Researcher: This site mixes exposed aromatic rings, acidic side chains and loop backbone, so a binder has to cover greasy surface while satisfying the polar groups beside it. The target is a type 11 methyltransferase from Pseudomonadota, and the binder is a nanobody, each numbered sequentially along its chain.

Target: MFSATLLGRHEAVYLYCPACDHLYVDAPTWLDEAYSEAIAAEDTDIAARNVFMALRIAAIGYFVLGDRGQGKYTDVAGGYGLLTRLLRDFGFDCYWSDPYAQNLFARGFESHPGQGPHLAVSAIEALEHTTQPLDFIRESLAAHPSDVFIFSTAVFPDNRPPRPEQWSYYAFDTGQHIAFFSRQGLERLARRLGMHYQVSGRLHLFSKRRLPNWRLWLAGHPLLIVPLALFAAWRLGSRRGRDQRMLRRRAEAPRAG

Starting nanobody: EVQLVESGGGLVQPGGSLTLSCAASGFTFSSYEMAWYRQAPGKKRELVAGISKSGKTGYMDSVKGRFTISRDNAKNSVYLQMNSLRAEDTAVYYCARVLAYDSKSGHTFGSWGQGTLVTVSS

Predicted structure:
Amino acid sequence: MFSATLLGRHEAVYLYCPACDHLYVDAPTWLDEAYSEAIAAEDTDIAARNVFMALRIAAIGYFVLGDRGQGKYTDVAGGYGLLTRLLRDFGFDCYWSDPYAQNLFARGFESHPGQGPHLAVSAIEALEHTTQPLDFIRESLAAHPSDVFIFSTAVFPDNRPPRPEQWSYYAFDTGQHIAFFSRQGLERLARRLGMHYQVSGRLHLFSKRRLPNWRLWLAGHPLLIVPLALFAAWRLGSRRGRDQRMLRRRAEAPRAG
Amino acid sequence: EVQLVESGGGLVQPGGSLTLSCAASGFTFSSYEMAWYRQAPGKKRELVAGISKSGKTGYMDSVKGRFTISRDNAKNSVYLQMNSLRAEDTAVYYCARVLAYDSKSGHTFGSWGQGTLVTVSS
């Protein structure tokens, strides 16, 4: 499709699959450099990104999915666990899953077998790092059974790959983004999963049953996300205090038999 | 269901060679990128070499020209030919089936084998 220079020195070829409507990089050999400690330190957006995603998911969970305190969630590819902690502070029973990252903010709330079905599973800013998006989603849902998969990734502005100079989401200076999607490509992906595709603001949802579009529109509206999320947090009550008590009891328990 | 079994590790003198093998089962092998990672004692696991579905290869800088990754889709196997071995190549080597790369740590999401130890020592 086109070529670009990544990290100032690696030539990458971007390939387009017309049948999949999917742009990707084959054999990304620069990833050790792309995920270096130095480049990770340059991500100054991590806190704001997680706060805004927590607000969006809270609005969806309460207003669209009908969570009244009994829903369960797992954030896959959860990184340092900040999103999980924030959602738990808003009153949502959210767990963390990332088999390779260090859990800093959601310790004690790692997902595990036997948690039962989830109201939703989230994968925030994860698909652009996949080599196998379909299998990534299937395996995430197999490990954390849920009828709803909530994710974020940028889609092509005009439903076709932009020129390299026209779209900053290619992220040539970090080299971390290796997969790119159109809305039509995401629709095809949902069909292969046997799911419906819907959107709420910046969040994409795959669901086994169709969700009410008007609620999705309201929950994703720029002026309503914060009020709805704060209302949800008020209604559900923060888990911060009960989480602390639970962790304290675990630390005080005798050696488990 | 997904199984990855590494073999071929051992003790070798500096300048020597080894061939690592990884036998895969439980998935459609030809549909996945495969990779070799290694972890030296006290160090983080690092990507050594990757091979795409189409056979395109990539290597970390310190092993370029010395290591060769290959795959045999008929045998559901991936190989790492290691030549001109150095003491710093001493590590446990892991075969991995790649689904995604973690945005925070650079590690792969996917399945790993048990690893095979390579020791390069005089």

Modeller: Every structure and outcome here is a computed prediction, not a measurement. Each round is compared with the template, the best design so far.

Researcher: What comes of Ser54→Ile in the binder's CDR2, with Arg97→His and Tyr101→Asn in CDR3?

Modeller: The variant ranks worse. Neither it nor the start is placed reliably on the target, so contacts cannot explain why.

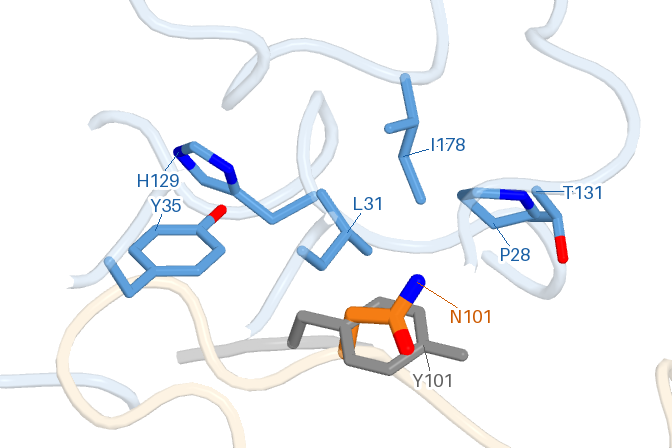
Tyr101→Asn near target Leu31, His129 and Ile178, with the old side chain gray, the new one orange and target residues blue. Dashes in these pictures mark polar contacts in a single prediction; some don't hold up in repeat predictions, and the text doesn't count them.

Researcher: And Tyr32→His in CDR1?

Modeller: It ranks about the same, so the template stays. Histidine lies against target Gln132 and hydrogen-bonds to Asp135, jobs that tyrosine, another polar ring, could plausibly do too.

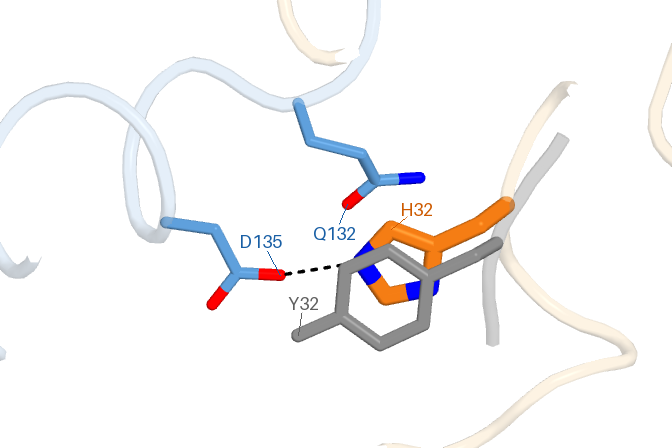
Tyr32→His beside target Gln132 and Asp135.

Researcher: What about Arg97→Tyr with Thr108→Asn, both in CDR3?

Modeller: The pair scores below the template. Losing a positive charge may matter at an acidic site, but there is no dependable pose to confirm that.

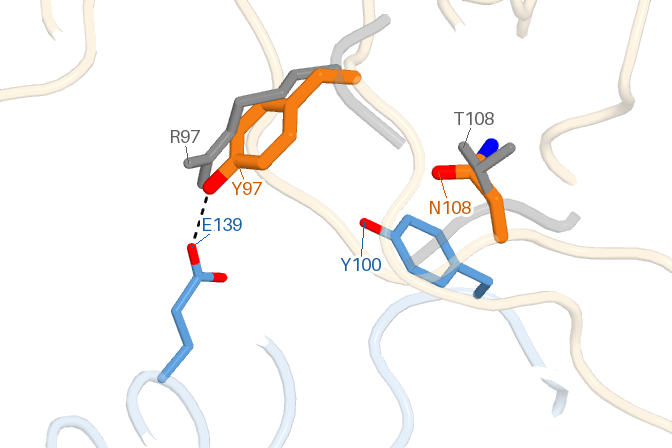
Thr108→Asn and Arg97→Tyr with target Tyr100 and Glu139.

Researcher: Glu33→Met in CDR1, together with Tyr101→Ser?

Modeller: This comes out behind in the prediction. Both rounds that remove the ring at binder position 101 lose ground, though the accompanying swaps and uncertain placement leave the cause open.

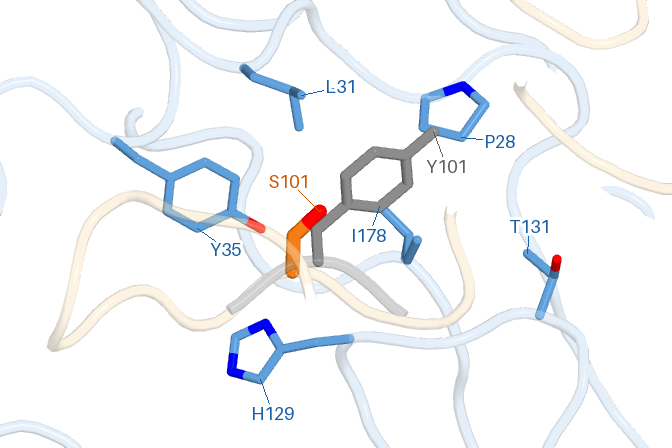
Tyr101→Ser with target Leu31, Thr131 and Ile178.

Researcher: How does Ser103→Tyr in CDR3 fare?

Modeller: Predicted affinity increases, and this becomes the template. The binder now has a defined pose, with the new ring against target Tyr35, His129 and Gln176. Tyrosine probably spans aromatic and polar surface that serine is too short to reach.

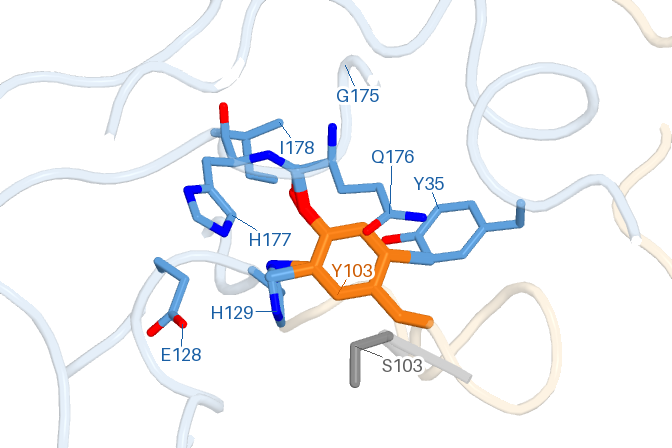
Ser103→Tyr among target Tyr35, His129 and Gln176.

Researcher: What of Ala100→Ile, Tyr103→Pro and Lys104→Ala in that loop?

Modeller: That combination ranks worse. In the template, binder Ala100 sits against target Thr130 and Phe136, Lys104 meets target Gly79, and Tyr103 makes the contacts just described. The variant has no settled placement. Losing the ring is a plausible cause, but so is crowding by isoleucine.

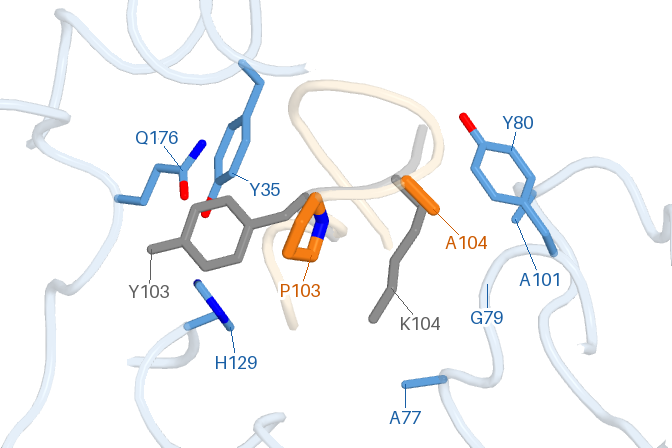
Tyr103→Pro and Lys104→Ala with target Tyr35, Gly79 and His129.

Researcher: And Leu99→Ser with Lys104→His, also in CDR3?

Modeller: The modelled interface deteriorates sharply, and the pose becomes uncertain. Binder Leu99 makes backbone hydrogen bonds with target Thr131 and Gln132 and rests against Gln132, Asp135 and Glu139. Serine could make the same backbone bonds, so leucine's bulk may be what holds them in place. The histidine, replacing the lysine beside target Gly79, could also contribute.

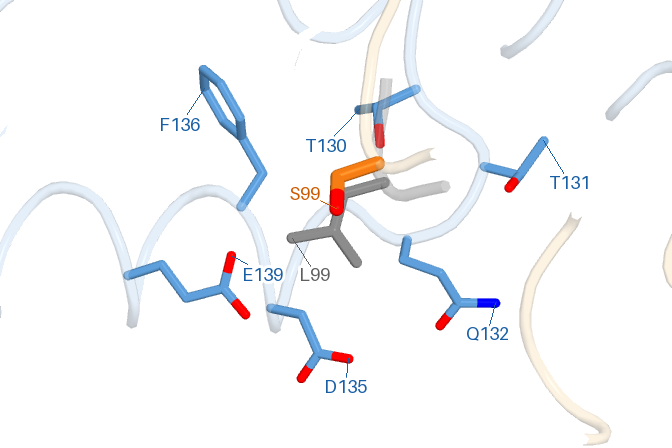
Leu99→Ser with target Thr131, Gln132, Asp135 and Glu139.

Researcher: Further along CDR3, what do His107→Ser and Thr108→Val do?

Modeller: They score far above the template and are both carried forward. Serine keeps histidine's contact with target Tyr100. Valine, like threonine, only grazes that ring, and also brushes target Tyr35. Meanwhile, binder framework Arg45 gains contact with target Tyr100. A smaller residue beside a less polar one may let the binder settle differently, but neither swap can be credited alone.

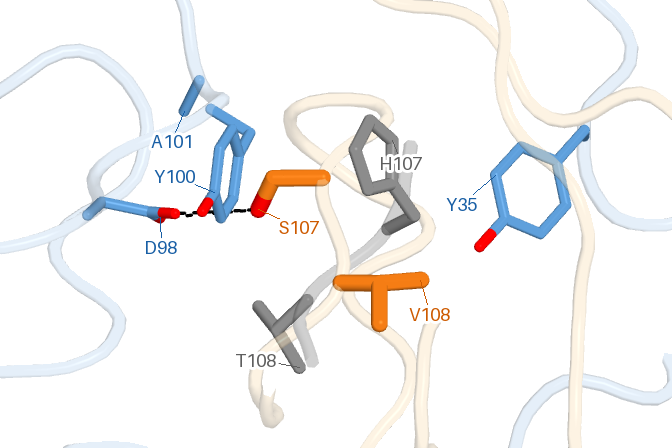
His107→Ser and Thr108→Val near target Tyr35 and Tyr100, with the old binder laid onto the new pose.

Researcher: What happens with Tyr59→Phe in CDR2 and Tyr103→Glu?

Modeller: Predicted affinity decreases steeply. Binder position 59 only skims the target with either ring. Tyr103 covers target Ala34, Tyr35, His129 and Gln176, whereas glutamate keeps just His129 and comes near the like charge of target Asp43. Binder Lys104 gains a salt bridge to that aspartate and contact with target Tyr80, but Arg45 leaves target Tyr100. Trading aromatic packing for repulsion seems the likeliest explanation.

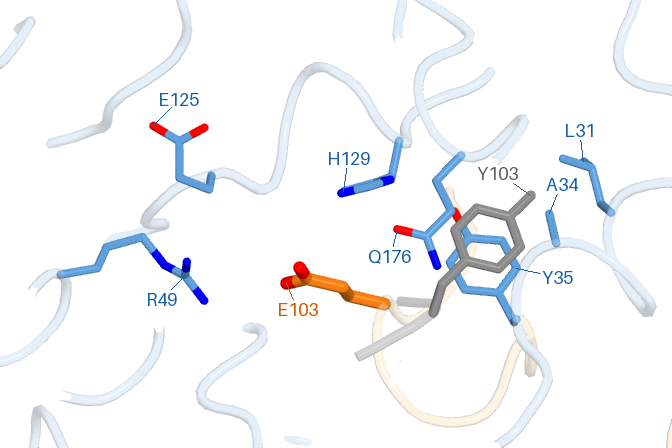
Tyr103→Glu with target Ala34, Tyr35, His129 and Gln176.

Researcher: How about Lys56→Gly and Tyr59→Asp in CDR2, plus Lys104→Ala?

Modeller: This comes out ahead in the prediction and becomes the template. Binder positions 56 and 59 touch the target only lightly, before and after. Lys104 lies near the positive target Arg49, while alanine just brushes target Gly79 and Tyr80. Relief of that repulsion may help, although the same swap also appears in a losing combination and is never isolated.

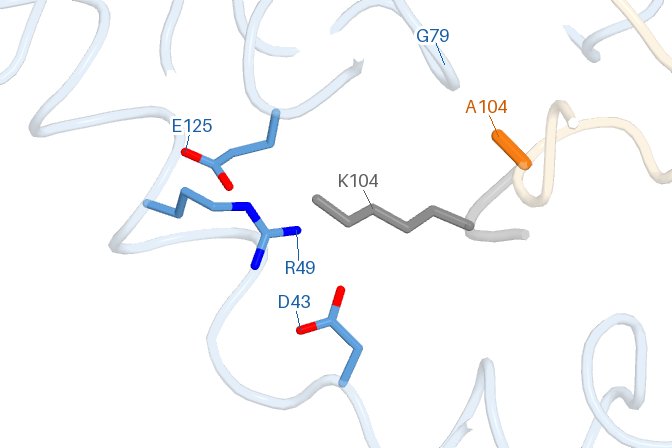
Lys104→Ala near target Asp43, Arg49 and Gly79.

Researcher: What does Phe109→Val in CDR3 do?

Modeller: It ranks far worse. Phenylalanine reaches target Ala77, Asp98 and Phe136, while valine retains only Phe136. Binder Ser105 also loses contact with target Tyr100, and Ser107 loses its backbone hydrogen bond to target Tyr35. The large ring therefore appears both to fill space and to brace the loop.

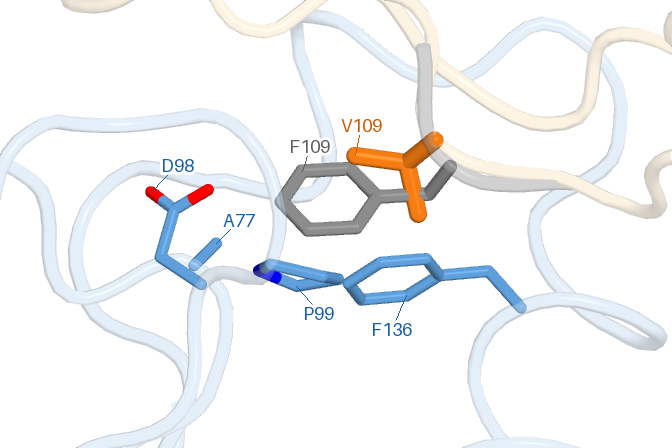
Phe109→Val with target Ala77, Asp98 and Phe136.

Researcher: And Thr57→Ala in CDR2, with Gly106→Tyr and Gly110→Asn in CDR3?

Modeller: These fall far behind in the prediction, leaving no trustworthy pose. Binder Thr57 merely grazes target Thr29, Gly106 skims target Tyr35, and Gly110 has no consistent partner, so lost contacts explain little. The glycines may allow turns or close approaches that larger residues cannot.

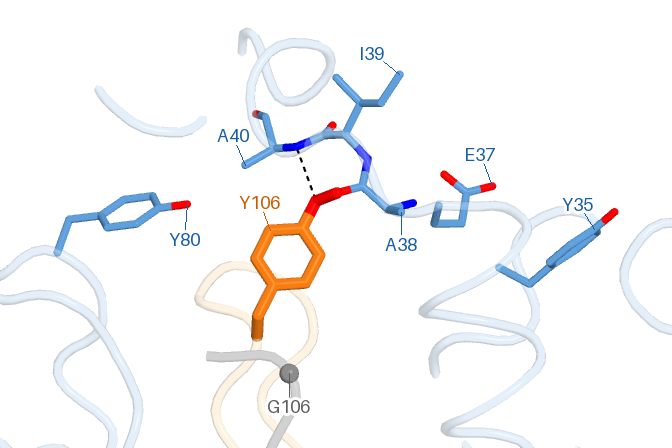
Gly106→Tyr near target Tyr35, Ala38 and Tyr80.

Researcher: What about Gly58→Leu in CDR2, with Leu99→Trp and Phe109→Tyr?

Modeller: The variant scores far below the template and cannot be placed reliably. Binder Gly58 lightly touches target Thr29, while Leu99 and Phe109 both lie against target Phe136. Every swap adds bulk, so overcrowding is a reasonable inference, without identifying a culprit.

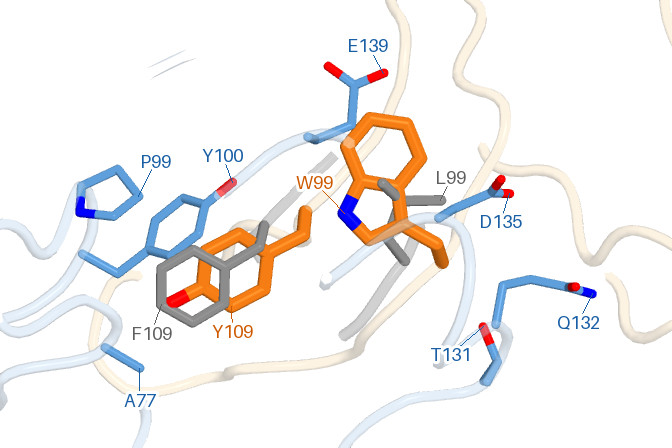
Leu99→Trp and Phe109→Tyr with target Ala77, Thr131, Gln132 and Asp135.

Researcher: How do Gly50→Phe in CDR2 and Val98→Leu and Ala104→Val in CDR3 fare?

Modeller: Predicted affinity decreases greatly, and the binder's position is again unclear. In the template, Gly50 has no stable target contact, Val98 makes a backbone hydrogen bond to target Thr131, and Ala104 brushes target Gly79 and Tyr80. Larger side chains might displace CDR3, but these contacts do not settle the cause.

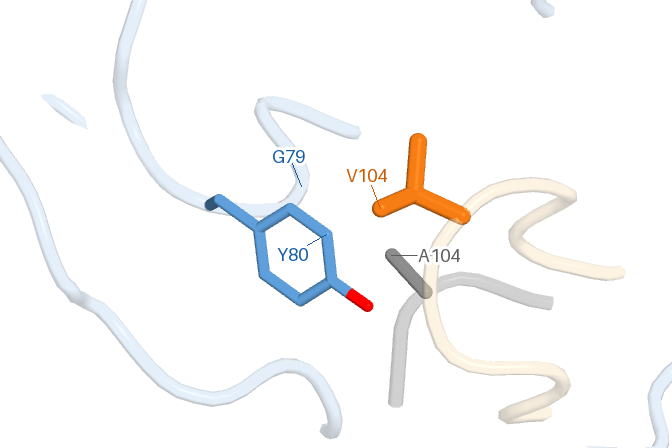
Ala104→Val beside target Gly79 and Tyr80.

Researcher: Which design is best overall?

Modeller: The one carrying Lys56→Gly, Tyr59→Asp, Ser103→Tyr, Lys104→Ala, His107→Ser and Thr108→Val. It ranks far better than the start, and its interface is predicted with confidence.

Final nanobody: EVQLVESGGGLVQPGGSLTLSCAASGFTFSSYEMAWYRQAPGKKRELVAGISKSGGTGDMDSVKGRFTISRDNAKNSVYLQMNSLRAEDTAVYYCARVLAYDYASGSVFGSWGQGTLVTVSS

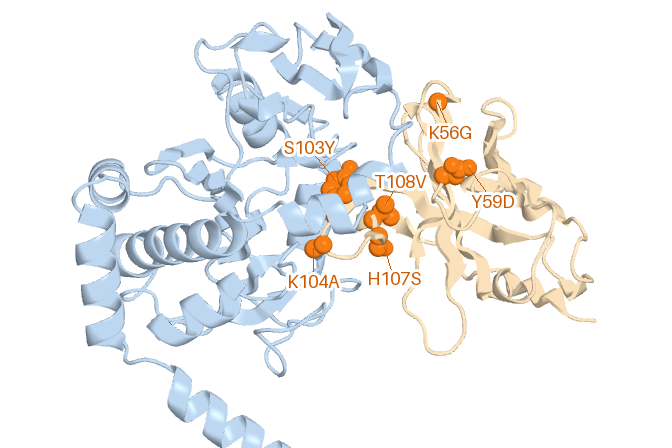
The whole final complex, with the target pale blue, the binder pale orange and side chains that differ from the start as orange spheres.

Researcher: So what does this target want from a binder?

Modeller: The predictions favor an interface carried by CDR3. Single swaps support tyrosine at 103, against target Tyr35 and His129, and phenylalanine at 109, reaching target Ala77 and Phe136. Less direct evidence favors leucine at 99 and tyrosine at 101, which combine side-chain packing with backbone bonds to the target stretch from His129 to Gln132.

Around that core, binder Arg97 forms a salt bridge with target Glu139, binder Tyr32 and Ser54 hydrogen-bond to target Asp135 and Asp26 respectively, and framework Arg45 and Trp112 hold target Tyr100. Grouped swaps suggest keeping binder positions 100, 104 and 107 small, with valine at 108 and glycine at 106 and 110. The predictions disfavor shrinking 109, as well as combinations that put an acid or proline at 103, make 99 much smaller or larger, or add bulk at those glycines.